Researcher: The target is a bacterial cytotoxin, or possibly one domain of it: MNFLETPRFKRAYKSLPEEAKERVKTSLRMLAVNPKHPSLHVKKIKGARDIWEARAGLDYRVTFQIVRDYFILRNVGHHDPTLRNP

The starting binder is this nanobody: EVQLVESGGGVVQPGGSLRLSCAASGFSLSDYSMEWVRQAPGKGPEWVSSILSIVALELYADSVKGRFTISRDNSKNTLYLQMNSLRPEDTALYYCARGGYSSGDYYIDLFDYSSQGTLVTVSS

Co-folded model of the target and the binder:
């Protein structure tokens, strides 16, 4: 599986603390290999049109859409702000 | 104005190596996710490798892991694919592509530009 980075995702990623960036990078590498990995807790977001979330450590989330063979990375950050604007 | 021009293909024996280049003009490679795609005769396109722009992550298809390395040189605005331990099944047309997107959430183009391709033939 492959990724595409949206402008919003890029801005959100740049603003993360360095340790959070490393956790996100690790989670994306895991997501690319096995989306069903238990530590990722991948699930569809209720009330959003085909937008998914994955866990990036305890307090961080990545949101994405799936289009053909690509994960389209939409947002990243702390749980509540990220899921409020996925 | 945007162009991707690849080179470095050719005929090589099994176990050999080649380095493909993809020179970009009209944009900065550091701003876009880039990928290599291959198409074997009579088959559909197969994703080979990608390099993400901001996350700085290199990804590989299982069939090429440990043998191929994607890289870029921002000073030359050039993307590379180093291919080692080549096998007959690696024979294909190889091309590079730029990840595309539109603004907002209205729609996203997965590819907006690609090169024409360079033929790699692995045979004894």
């Amino acid at each position: 599986m492959n990724f595409l980075e949206t402008p919003r995702f890029k801005r959100a990623y740049k603003s993360l603390p360095e340790e959070a960036k490393e956790r996100v990078k690790t989670s994306l590498r895991m997501l690319a290999v096995n989306p069903k990995h238990p530590s990722l807790h991948v699930k569809k977001i209720k009330g959003a049109r085909d937008i998914w979330e994955a866990r990036a450590g305890l307090d961080y989330r990545v949101t994405f859409q799936i289009v053909r063979d690509y994960f389209i990375l939409r947002n990243v950050g702390h749980h509540d702000p990220t899921l409020r604007n996925p | 104005e945007v162009q991707l021009v690849e080179s470095g293909g050719g005929v090589v024996q099994p176990g050999g190596s080649l380095r493909l280049s993809c020179a970009a003009s009209g944009f900065s490679l550091s701003d876009y996710s880039m990928e290599w795609v291959r198409q074997a005769p009579g088959k559909g396109p197969e994703w080979v490798s990608s390099i993400l722009s901001i996350v700085a992550l290199e990804l590989y298809a299982d069939s090429v892991k440990g043998r191929f390395t994607i890289s870029r040189d921002n000073s030359k605005n050039t993307l590379y694919l180093q291919m080692n331990s080549l096998r007959p099944e690696d024979t294909a047309l190889y091309y590079c592509a730029r990840g595309g997107y539109s603004s907002g959430d209205y729609y996203i183009d997965l590819f907006d530009y690609s090169s024409q391709g360079t033929l790699v033939t692995v045979s004894s």

Modeller: Every binding verdict here rests on a predicted interface, so structures and outcomes alike are computed, not measured.

Researcher: The first trial changes binder leucine 52 to valine, isoleucine 54 to arginine and leucine 110 to threonine. On the target, the first touches Phe3 and Glu5; the second Glu5, Phe9, Lys10, Tyr13 and Lys14; the third Leu4, Val67, Arg68 and Tyr70. What happens?

Modeller: Computed binding goes down, so the starting design remains the incumbent, our best so far. The binder docks differently: Val52 meets target Val67 and Ile72, Arg54 forms a salt bridge with target Asp50, and Thr110 has no steady partner. Lost hydrophobic packing probably undermines the original pose.

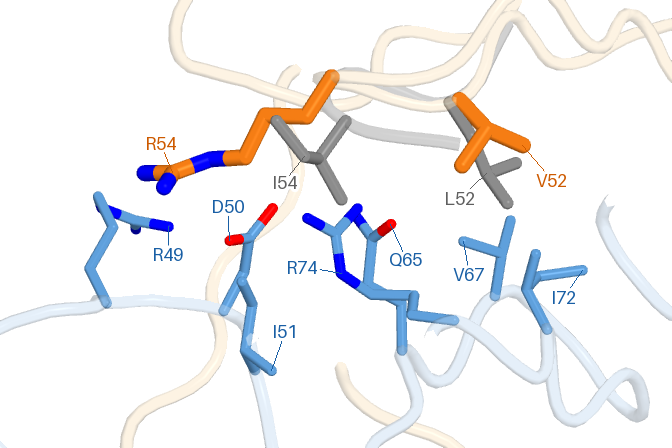
Isoleucine 54 to arginine and leucine 52 to valine, with the old binder overlaid on the new pose, old side chains gray, new ones orange, and target residues including Asp50, Val67 and Ile72 blue. Throughout, dashed lines are the polar contacts of just the one model drawn; the description keeps to bonds found in a majority of the models.

Researcher: What about isoleucine 54 to lysine alone? Besides its packing, the isoleucine makes a backbone hydrogen bond to target Glu5.

Modeller: That is predicted to impair binding severely. No reliable pose emerges. A positive charge probably suits neither the target's aromatic Phe9 and Tyr13 nor its Lys10 and Lys14.

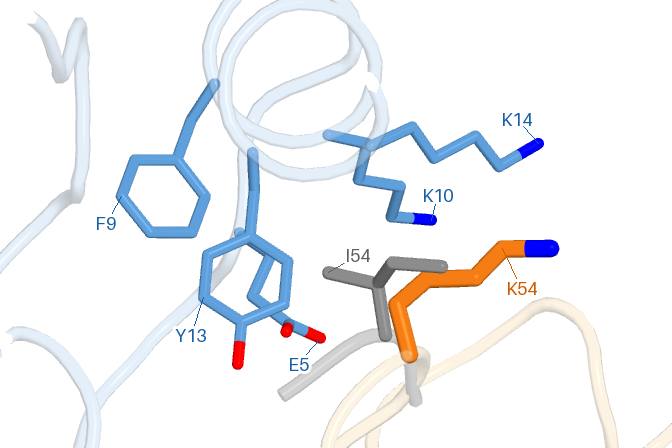
Isoleucine 54 to lysine, overlaid on the earlier pose beside target Phe9, Lys10, Tyr13 and Lys14.

Researcher: Next come serine 53 to aspartate, glycine 99 to lysine and aspartate 105 to serine. Ser53 hydrogen-bonds to target Glu5, Gly99 grazes target Leu4, and Asp105 has no stable contact.

Modeller: Computed binding is about level, and the incumbent stays. Asp53 forms a salt bridge with target Lys10 but sits near the negative Glu5. Lys99 hydrogen-bonds to target Asn2 and the Phe3 backbone, while binder Asp31 loses its bond to target Lys10. Gains and costs may cancel.

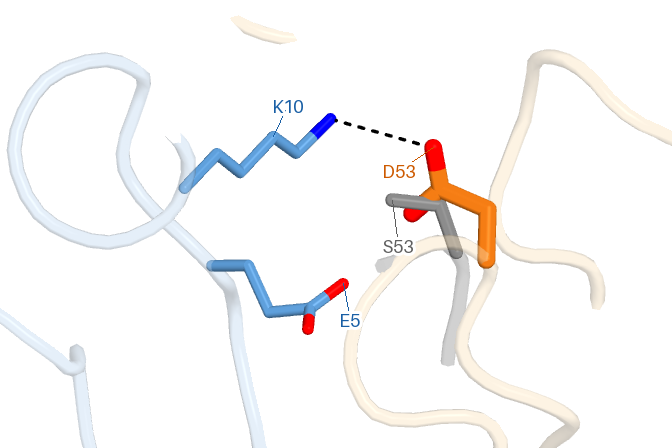
Serine 53 to aspartate, with target Glu5 and Lys10.

Researcher: Suppose isoleucine 54 to lysine, at the target's Phe9 and Tyr13 patch, comes with glutamate 58 to glutamine and leucine 59 to asparagine. Glu58 has no regular partner, and Leu59 rests against target Phe3.

Modeller: The variant is a far poorer predicted binder, with no dependable placement. Lys54 did comparable damage alone, so this says little about the other replacements.

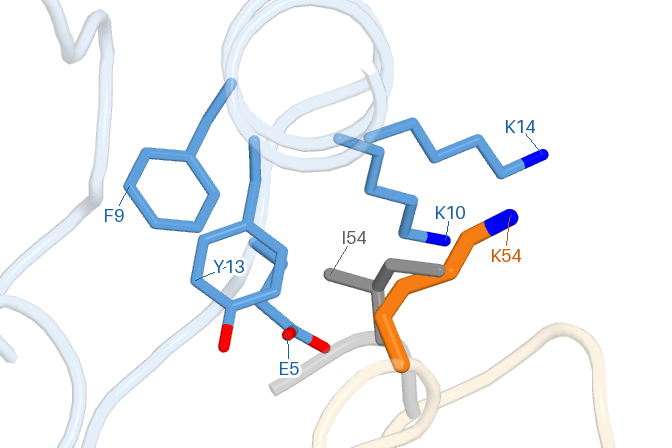
Isoleucine 54 to lysine, superimposed on the earlier pose near target Glu5, Phe9 and Tyr13.

Researcher: How about alanine 56 to glycine, tyrosine 101 to aspartate and isoleucine 108 to aspartate? The Ala56 backbone bonds to target Lys25, Tyr101 touches target Pro7 and bonds to Lys10, and Ile108 meets target Ile72.

Modeller: Predicted binding hardly moves, and none is kept. Gly56 and Asp101 only brush their former partners, and Asp108 has no lasting contact. Those interactions may be peripheral, though the contacts do not explain why losing them costs so little.

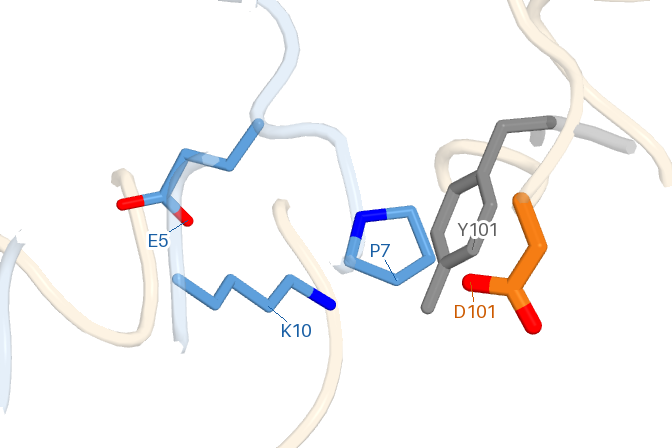
Tyrosine 101 to aspartate, with target Glu5, Pro7 and Lys10.

Researcher: And isoleucine 54 to asparagine, where the old side chain lies against target Phe9 and Tyr13?

Modeller: Computed binding falls steeply, and no convincing pose appears. Asparagine is neutral and similar in size to isoleucine, so charge cannot be the whole problem here. The patch appears to need a hydrophobic partner.

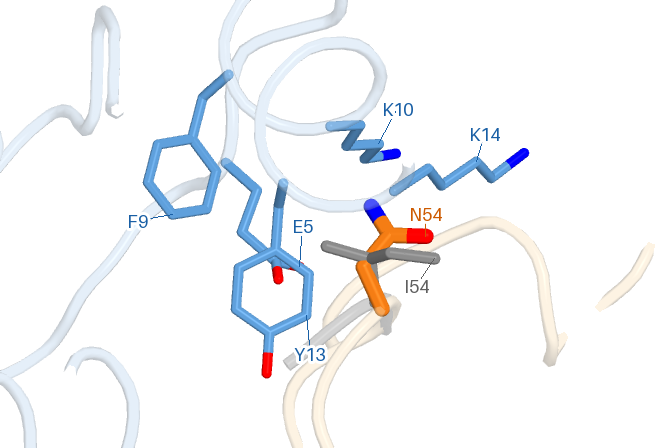
Isoleucine 54 to asparagine, placed on the earlier pose beside target Phe9, Lys10 and Tyr13.

Researcher: Take serine 53 to arginine, leucine 57 to tryptophan and glycine 100 to tyrosine. Ser53 bonds to target Glu5, Leu57 lies along the target helix at Lys25, Leu28 and Arg29, and Gly100 skims target Leu4.

Modeller: The modelled interface deteriorates badly, leaving the pose uncertain. Every replacement adds bulk, so crowding is plausible, but none can be singled out.

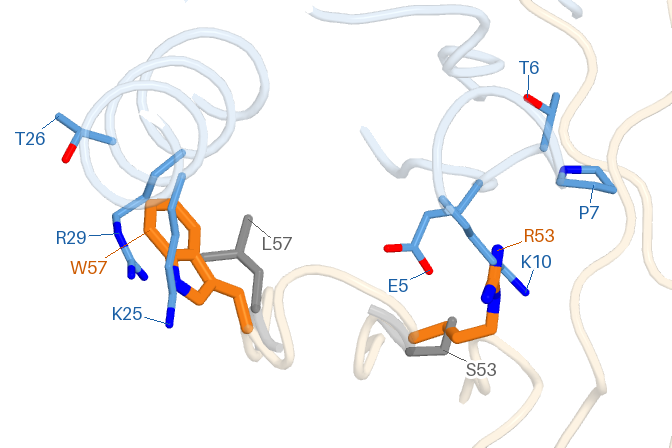
Leucine 57 to tryptophan and serine 53 to arginine, overlaid on the earlier pose with target Glu5, Lys10, Lys25 and Arg29.

Researcher: What does valine 55 to threonine do? The valine's backbone bonds to target Glu5, and it nestles against target Phe9, Tyr13, Lys25 and Leu28.

Modeller: It is predicted to improve binding, giving a new incumbent. Thr55 keeps those contacts except Leu28 and adds a hydrogen bond to Glu5. Binder Ser53 gains a bond to target Lys10, while binder Ser33 loses one to Glu5. Threonine probably fits because it preserves valine's branched shape while offering the carboxylate a hydroxyl.

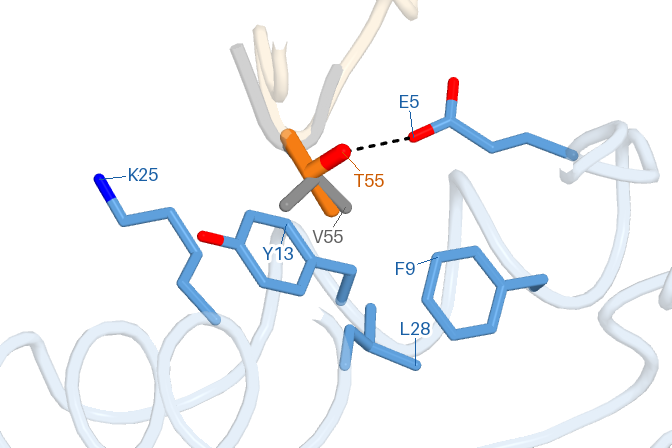
Valine 55 to threonine, among target Glu5, Phe9, Tyr13, Lys25 and Leu28.

Researcher: Now consider leucine 57 to isoleucine, tyrosine 101 to phenylalanine and phenylalanine 111 to arginine. Leu57 currently touches target Phe3, Lys25, Leu28 and Arg29, Tyr101 meets target Pro7, and Phe111 leans on target Tyr70.

Modeller: This design is predicted to bind more tightly, and all three carry forward. Ile57 keeps the helix contacts without Phe3, Phe101 still covers Pro7, and Arg111 hydrogen-bonds to Tyr70. That polar contact may help, but its share is not isolated.

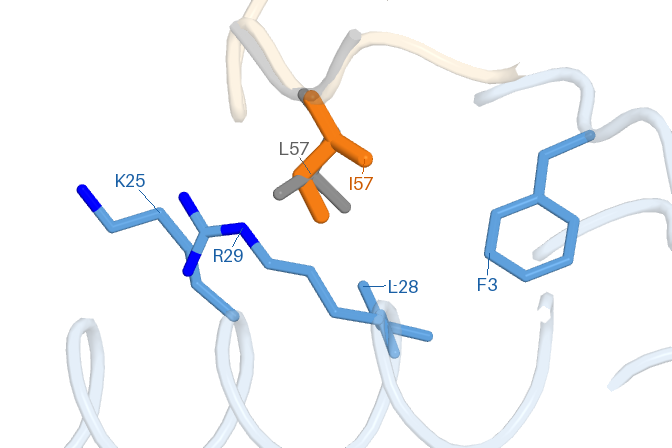
Leucine 57 to isoleucine, with target Phe3, Lys25, Leu28 and Arg29.

Researcher: What of serine 53 to threonine, threonine 55 to valine and leucine 110 to isoleucine? Ser53 bonds to target Glu5 and Lys10, Thr55 also bonds to Glu5, and Leu110 touches target Leu4, Arg68 and Tyr70.

Modeller: Computed binding goes down sharply. Thr53 loses the Lys10 bond, Val55 lacks the side-chain bond to Glu5, and Ile110 reaches only Tyr70. Binder Ile54 also stops packing against target Glu5 and Phe9. Individually conservative replacements seem to add up to a disturbed core.

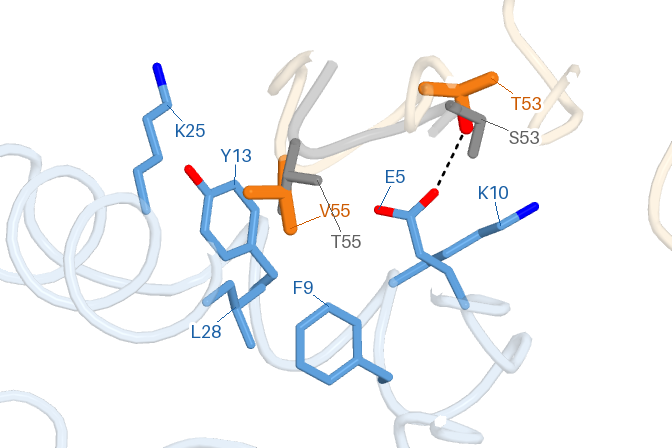
Threonine 55 to valine and serine 53 to threonine, near target Glu5, Phe9 and Lys10.

Researcher: Then there are glycine 100 to leucine, phenylalanine 101 to arginine and serine 102 to phenylalanine. Gly100 just reaches target Leu4, Phe101 sits on target Pro7, and Ser102 has no consistent contact.

Modeller: The result is a poorer predicted binder. Leu100 meets target Tyr70 and Phe102 covers target Leu4, Thr6 and Pro7, but Arg101 only grazes Leu4. Binder Asp31, Glu35 and Leu110 lose contacts, suggesting that the new packing displaces useful interactions.

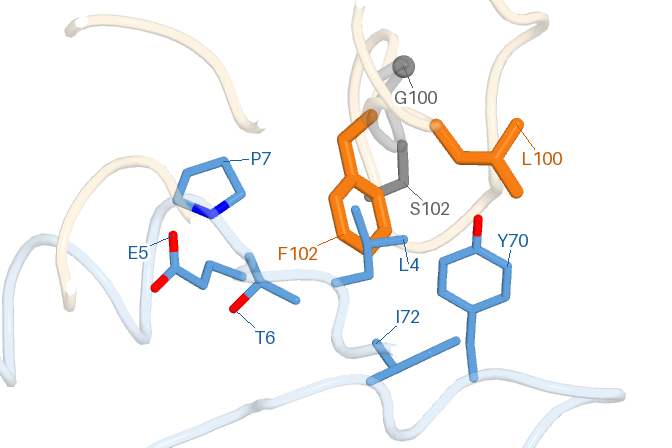
Serine 102 to phenylalanine and glycine 100 to leucine, with the old binder overlaid on the new pose near target Leu4, Pro7 and Tyr70.

Researcher: How do glutamate 35 to alanine, serine 50 to glycine and aspartate 105 to glutamate fare? Glu35 hydrogen-bonds to target Asn2 and Tyr70, Ser50 also bonds to Asn2, and Asp105 now has a salt bridge with target Arg74.

Modeller: Together they are predicted to impair binding greatly. None of the new residues holds a contact, and the pose shifts. Alanine and glycine have no polar side chains, so an anchor at Asn2 is probably lost.

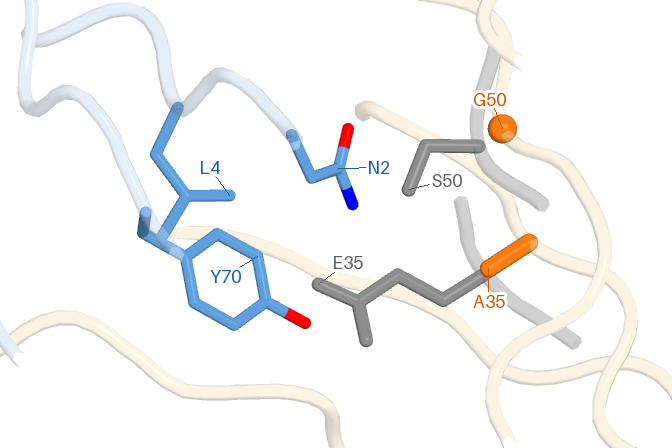
Glutamate 35 to alanine and serine 50 to glycine, with target Asn2, Leu4 and Tyr70.

Researcher: Another trial combines serine 50 to leucine, serine 53 to glutamate and serine 102 to tryptophan. The first serine bonds to target Asn2, the second to target Glu5 and Lys10, and the third has no steady partner.

Modeller: It is predicted to bind much more weakly. Glu53 forms a salt bridge with Lys10 and Trp102 lies over target Glu5, Thr6 and Pro7, but Leu50 scarcely reaches Asn2. The pose shifts, and binder Glu35 loses its hydrogen bonds. The new contacts apparently cannot replace that polar network.

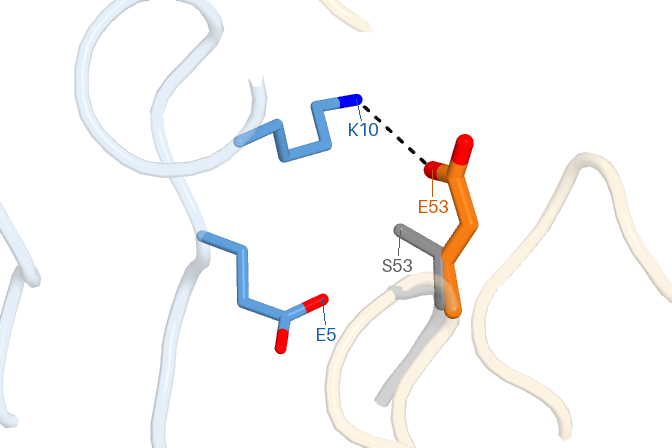
Serine 53 to glutamate, beside target Glu5 and Lys10.

Researcher: And glutamate 35 to tryptophan by itself, where the glutamate bonds to target Asn2 and Tyr70?

Modeller: The modelled interface deteriorates. Trp35 rests against target Leu4 instead, and binder Phe101 gains packing. This suggests that the glutamate's hydrogen bonds are worth more here than extra hydrophobic surface.

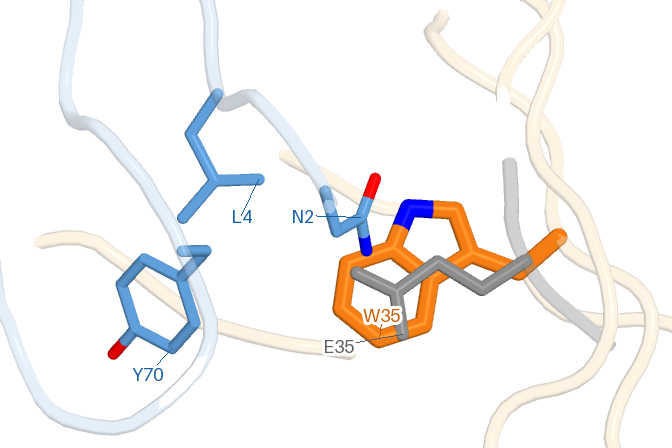
Glutamate 35 to tryptophan, with target Asn2, Leu4 and Tyr70.

Researcher: What follows from leucine 110 to valine? The leucine spans target Leu4, Arg68 and Tyr70.

Modeller: Computed binding is essentially unchanged, and the incumbent keeps leucine. The shorter valine touches only Tyr70, so leucine's other contacts seem to contribute little.

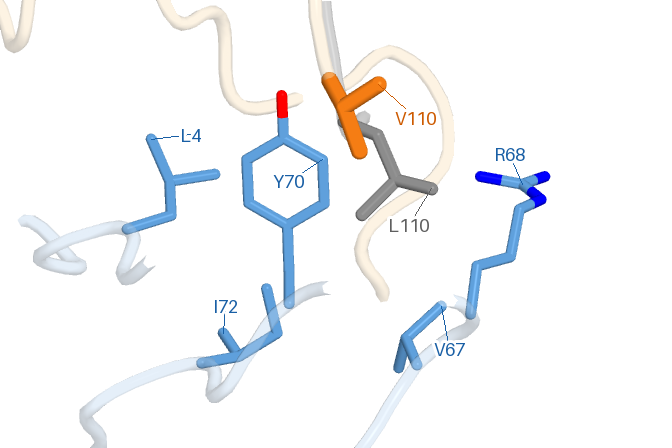
Leucine 110 to valine, near target Leu4, Arg68 and Tyr70.

Researcher: What about threonine 55 to valine alone? The threonine bonds to target Glu5 and touches target Phe9, Tyr13 and Lys25.

Modeller: The reversal is predicted to impair binding. Valine regains target Leu28 but gives up the side-chain bond to Glu5, supporting a role for the hydroxyl. The drop is smaller than when binder positions 53 and 110 changed too, so those replacements probably added harm.

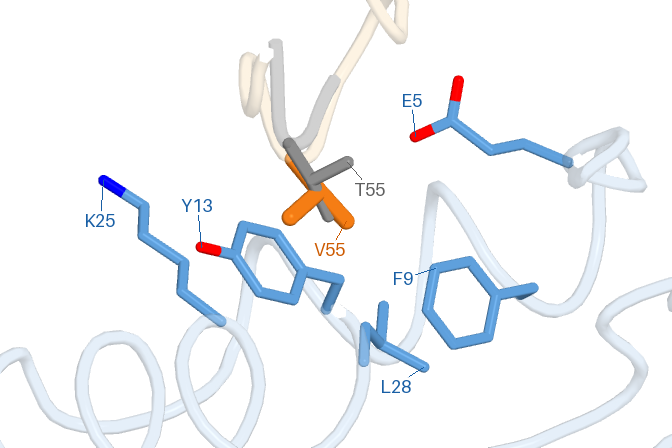
Threonine 55 to valine, among target Glu5, Phe9, Tyr13 and Leu28.

Researcher: Next are aspartate 31 to glutamate, leucine 52 to tyrosine and arginine 111 to phenylalanine. The Asp31 backbone bonds to target Lys10, Leu52 lies against target Phe3 and Glu5, and Arg111 bonds to target Tyr70.

Modeller: This is a much poorer predicted binder. Glu31 keeps the backbone bond, Tyr52 adds bonds to target Asn2 and the Phe3 backbone, and Phe111 rests on Tyr70. Binder Trp47 and Leu59 lose target Met1 and Asn2, respectively. The larger tyrosine might unsettle that strand, but the contacts do not clearly explain so large a drop.

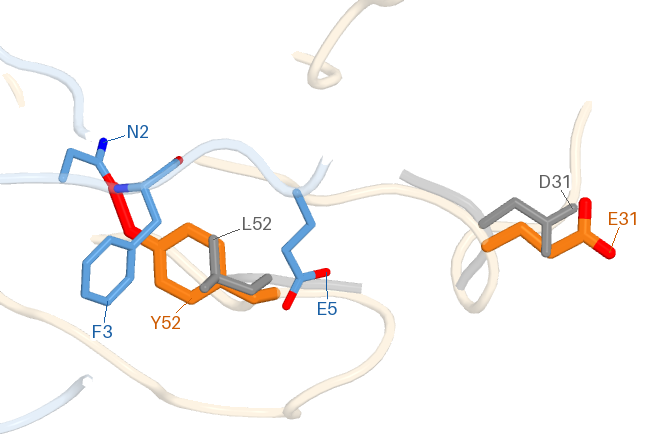
Leucine 52 to tyrosine and aspartate 31 to glutamate, with target Asn2, Phe3 and Glu5.

Researcher: Consider aspartate 105 to tyrosine, tyrosine 107 to proline and leucine 110 to phenylalanine. Asp105 pairs with target Arg74, Tyr107 has no stable contact, and Leu110 touches target Leu4, Arg68 and Tyr70.

Modeller: Computed binding goes up, and this becomes the incumbent. Phe110 keeps leucine's partners and adds target Val67 and Ile72, while the Pro107 backbone bonds to target Arg68. Tyr105 gives up the salt bridge without finding a partner. The aromatic ring at 110 may cover the hydrophobic strand surface better, and proline may steady the loop, but their effects cannot be separated.

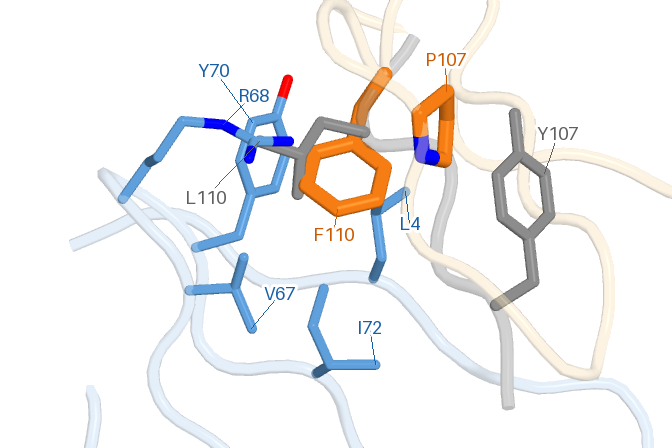
Leucine 110 to phenylalanine and tyrosine 107 to proline, with target Leu4, Val67, Arg68, Tyr70 and Ile72.

Researcher: And threonine 55 to tyrosine, where the threonine bonds to target Glu5 amid target Phe9, Tyr13 and Lys25?

Modeller: The modelled interface deteriorates severely. Tyr55 merely brushes Lys25, and binder Ser53 and Ile54 lose their contacts with target Lys10. The ring is probably too large for a site that accommodates valine or threonine.

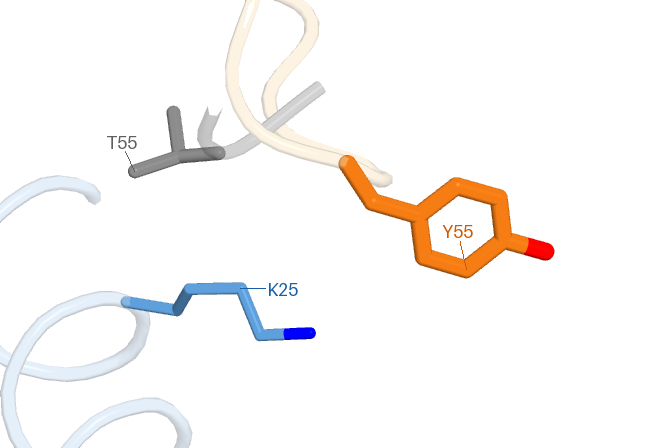
Threonine 55 to tyrosine, with the old binder overlaid on the new pose near target Lys25.

Researcher: Which design is best overall?

Modeller: It carries valine 55 to threonine, leucine 57 to isoleucine, tyrosine 101 to phenylalanine, aspartate 105 to tyrosine, tyrosine 107 to proline, leucine 110 to phenylalanine and phenylalanine 111 to arginine. It has a confidently modelled interface and is predicted to bind far more tightly than the start.

Its sequence is: EVQLVESGGGVVQPGGSLRLSCAASGFSLSDYSMEWVRQAPGKGPEWVSSILSITAIELYADSVKGRFTISRDNSKNTLYLQMNSLRPEDTALYYCARGGFSSGYYPIDFRDYSSQGTLVTVSS

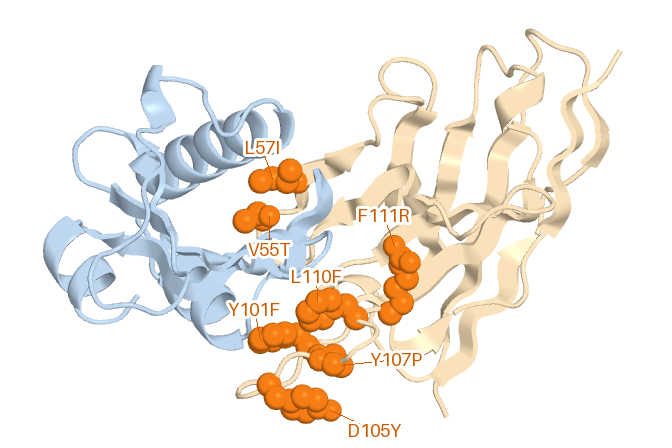
The whole final complex, with the target pale blue, the binder pale orange and side chains that differ from the start as orange spheres.

Researcher: So what does this target want from a binder?

Modeller: The predictions favor binder residues 53 to 55 hydrogen-bonding around target Glu5, with a small polar serine at 53, hydrophobic isoleucine at 54 and compact threonine at 55, the latter two against target Phe9 and Tyr13. They also favor polar partners for target Asn2 and Tyr70, supplied by binder Glu35 with help from Ser50 at Asn2.

On evidence from combined replacements, they favor aliphatic binder residues at 52 and 57, against target Phe3 and the Leu28 helix respectively, phenylalanine at 101 over target Pro7, and phenylalanine at 110 across the strands bearing target Leu4, Val67, Tyr70 and Ile72, accompanied by binder Pro107. They argue against charged or polar side chains at 54, a bulky ring at 55, and trading the hydrogen bonds at target Asn2 for extra packing.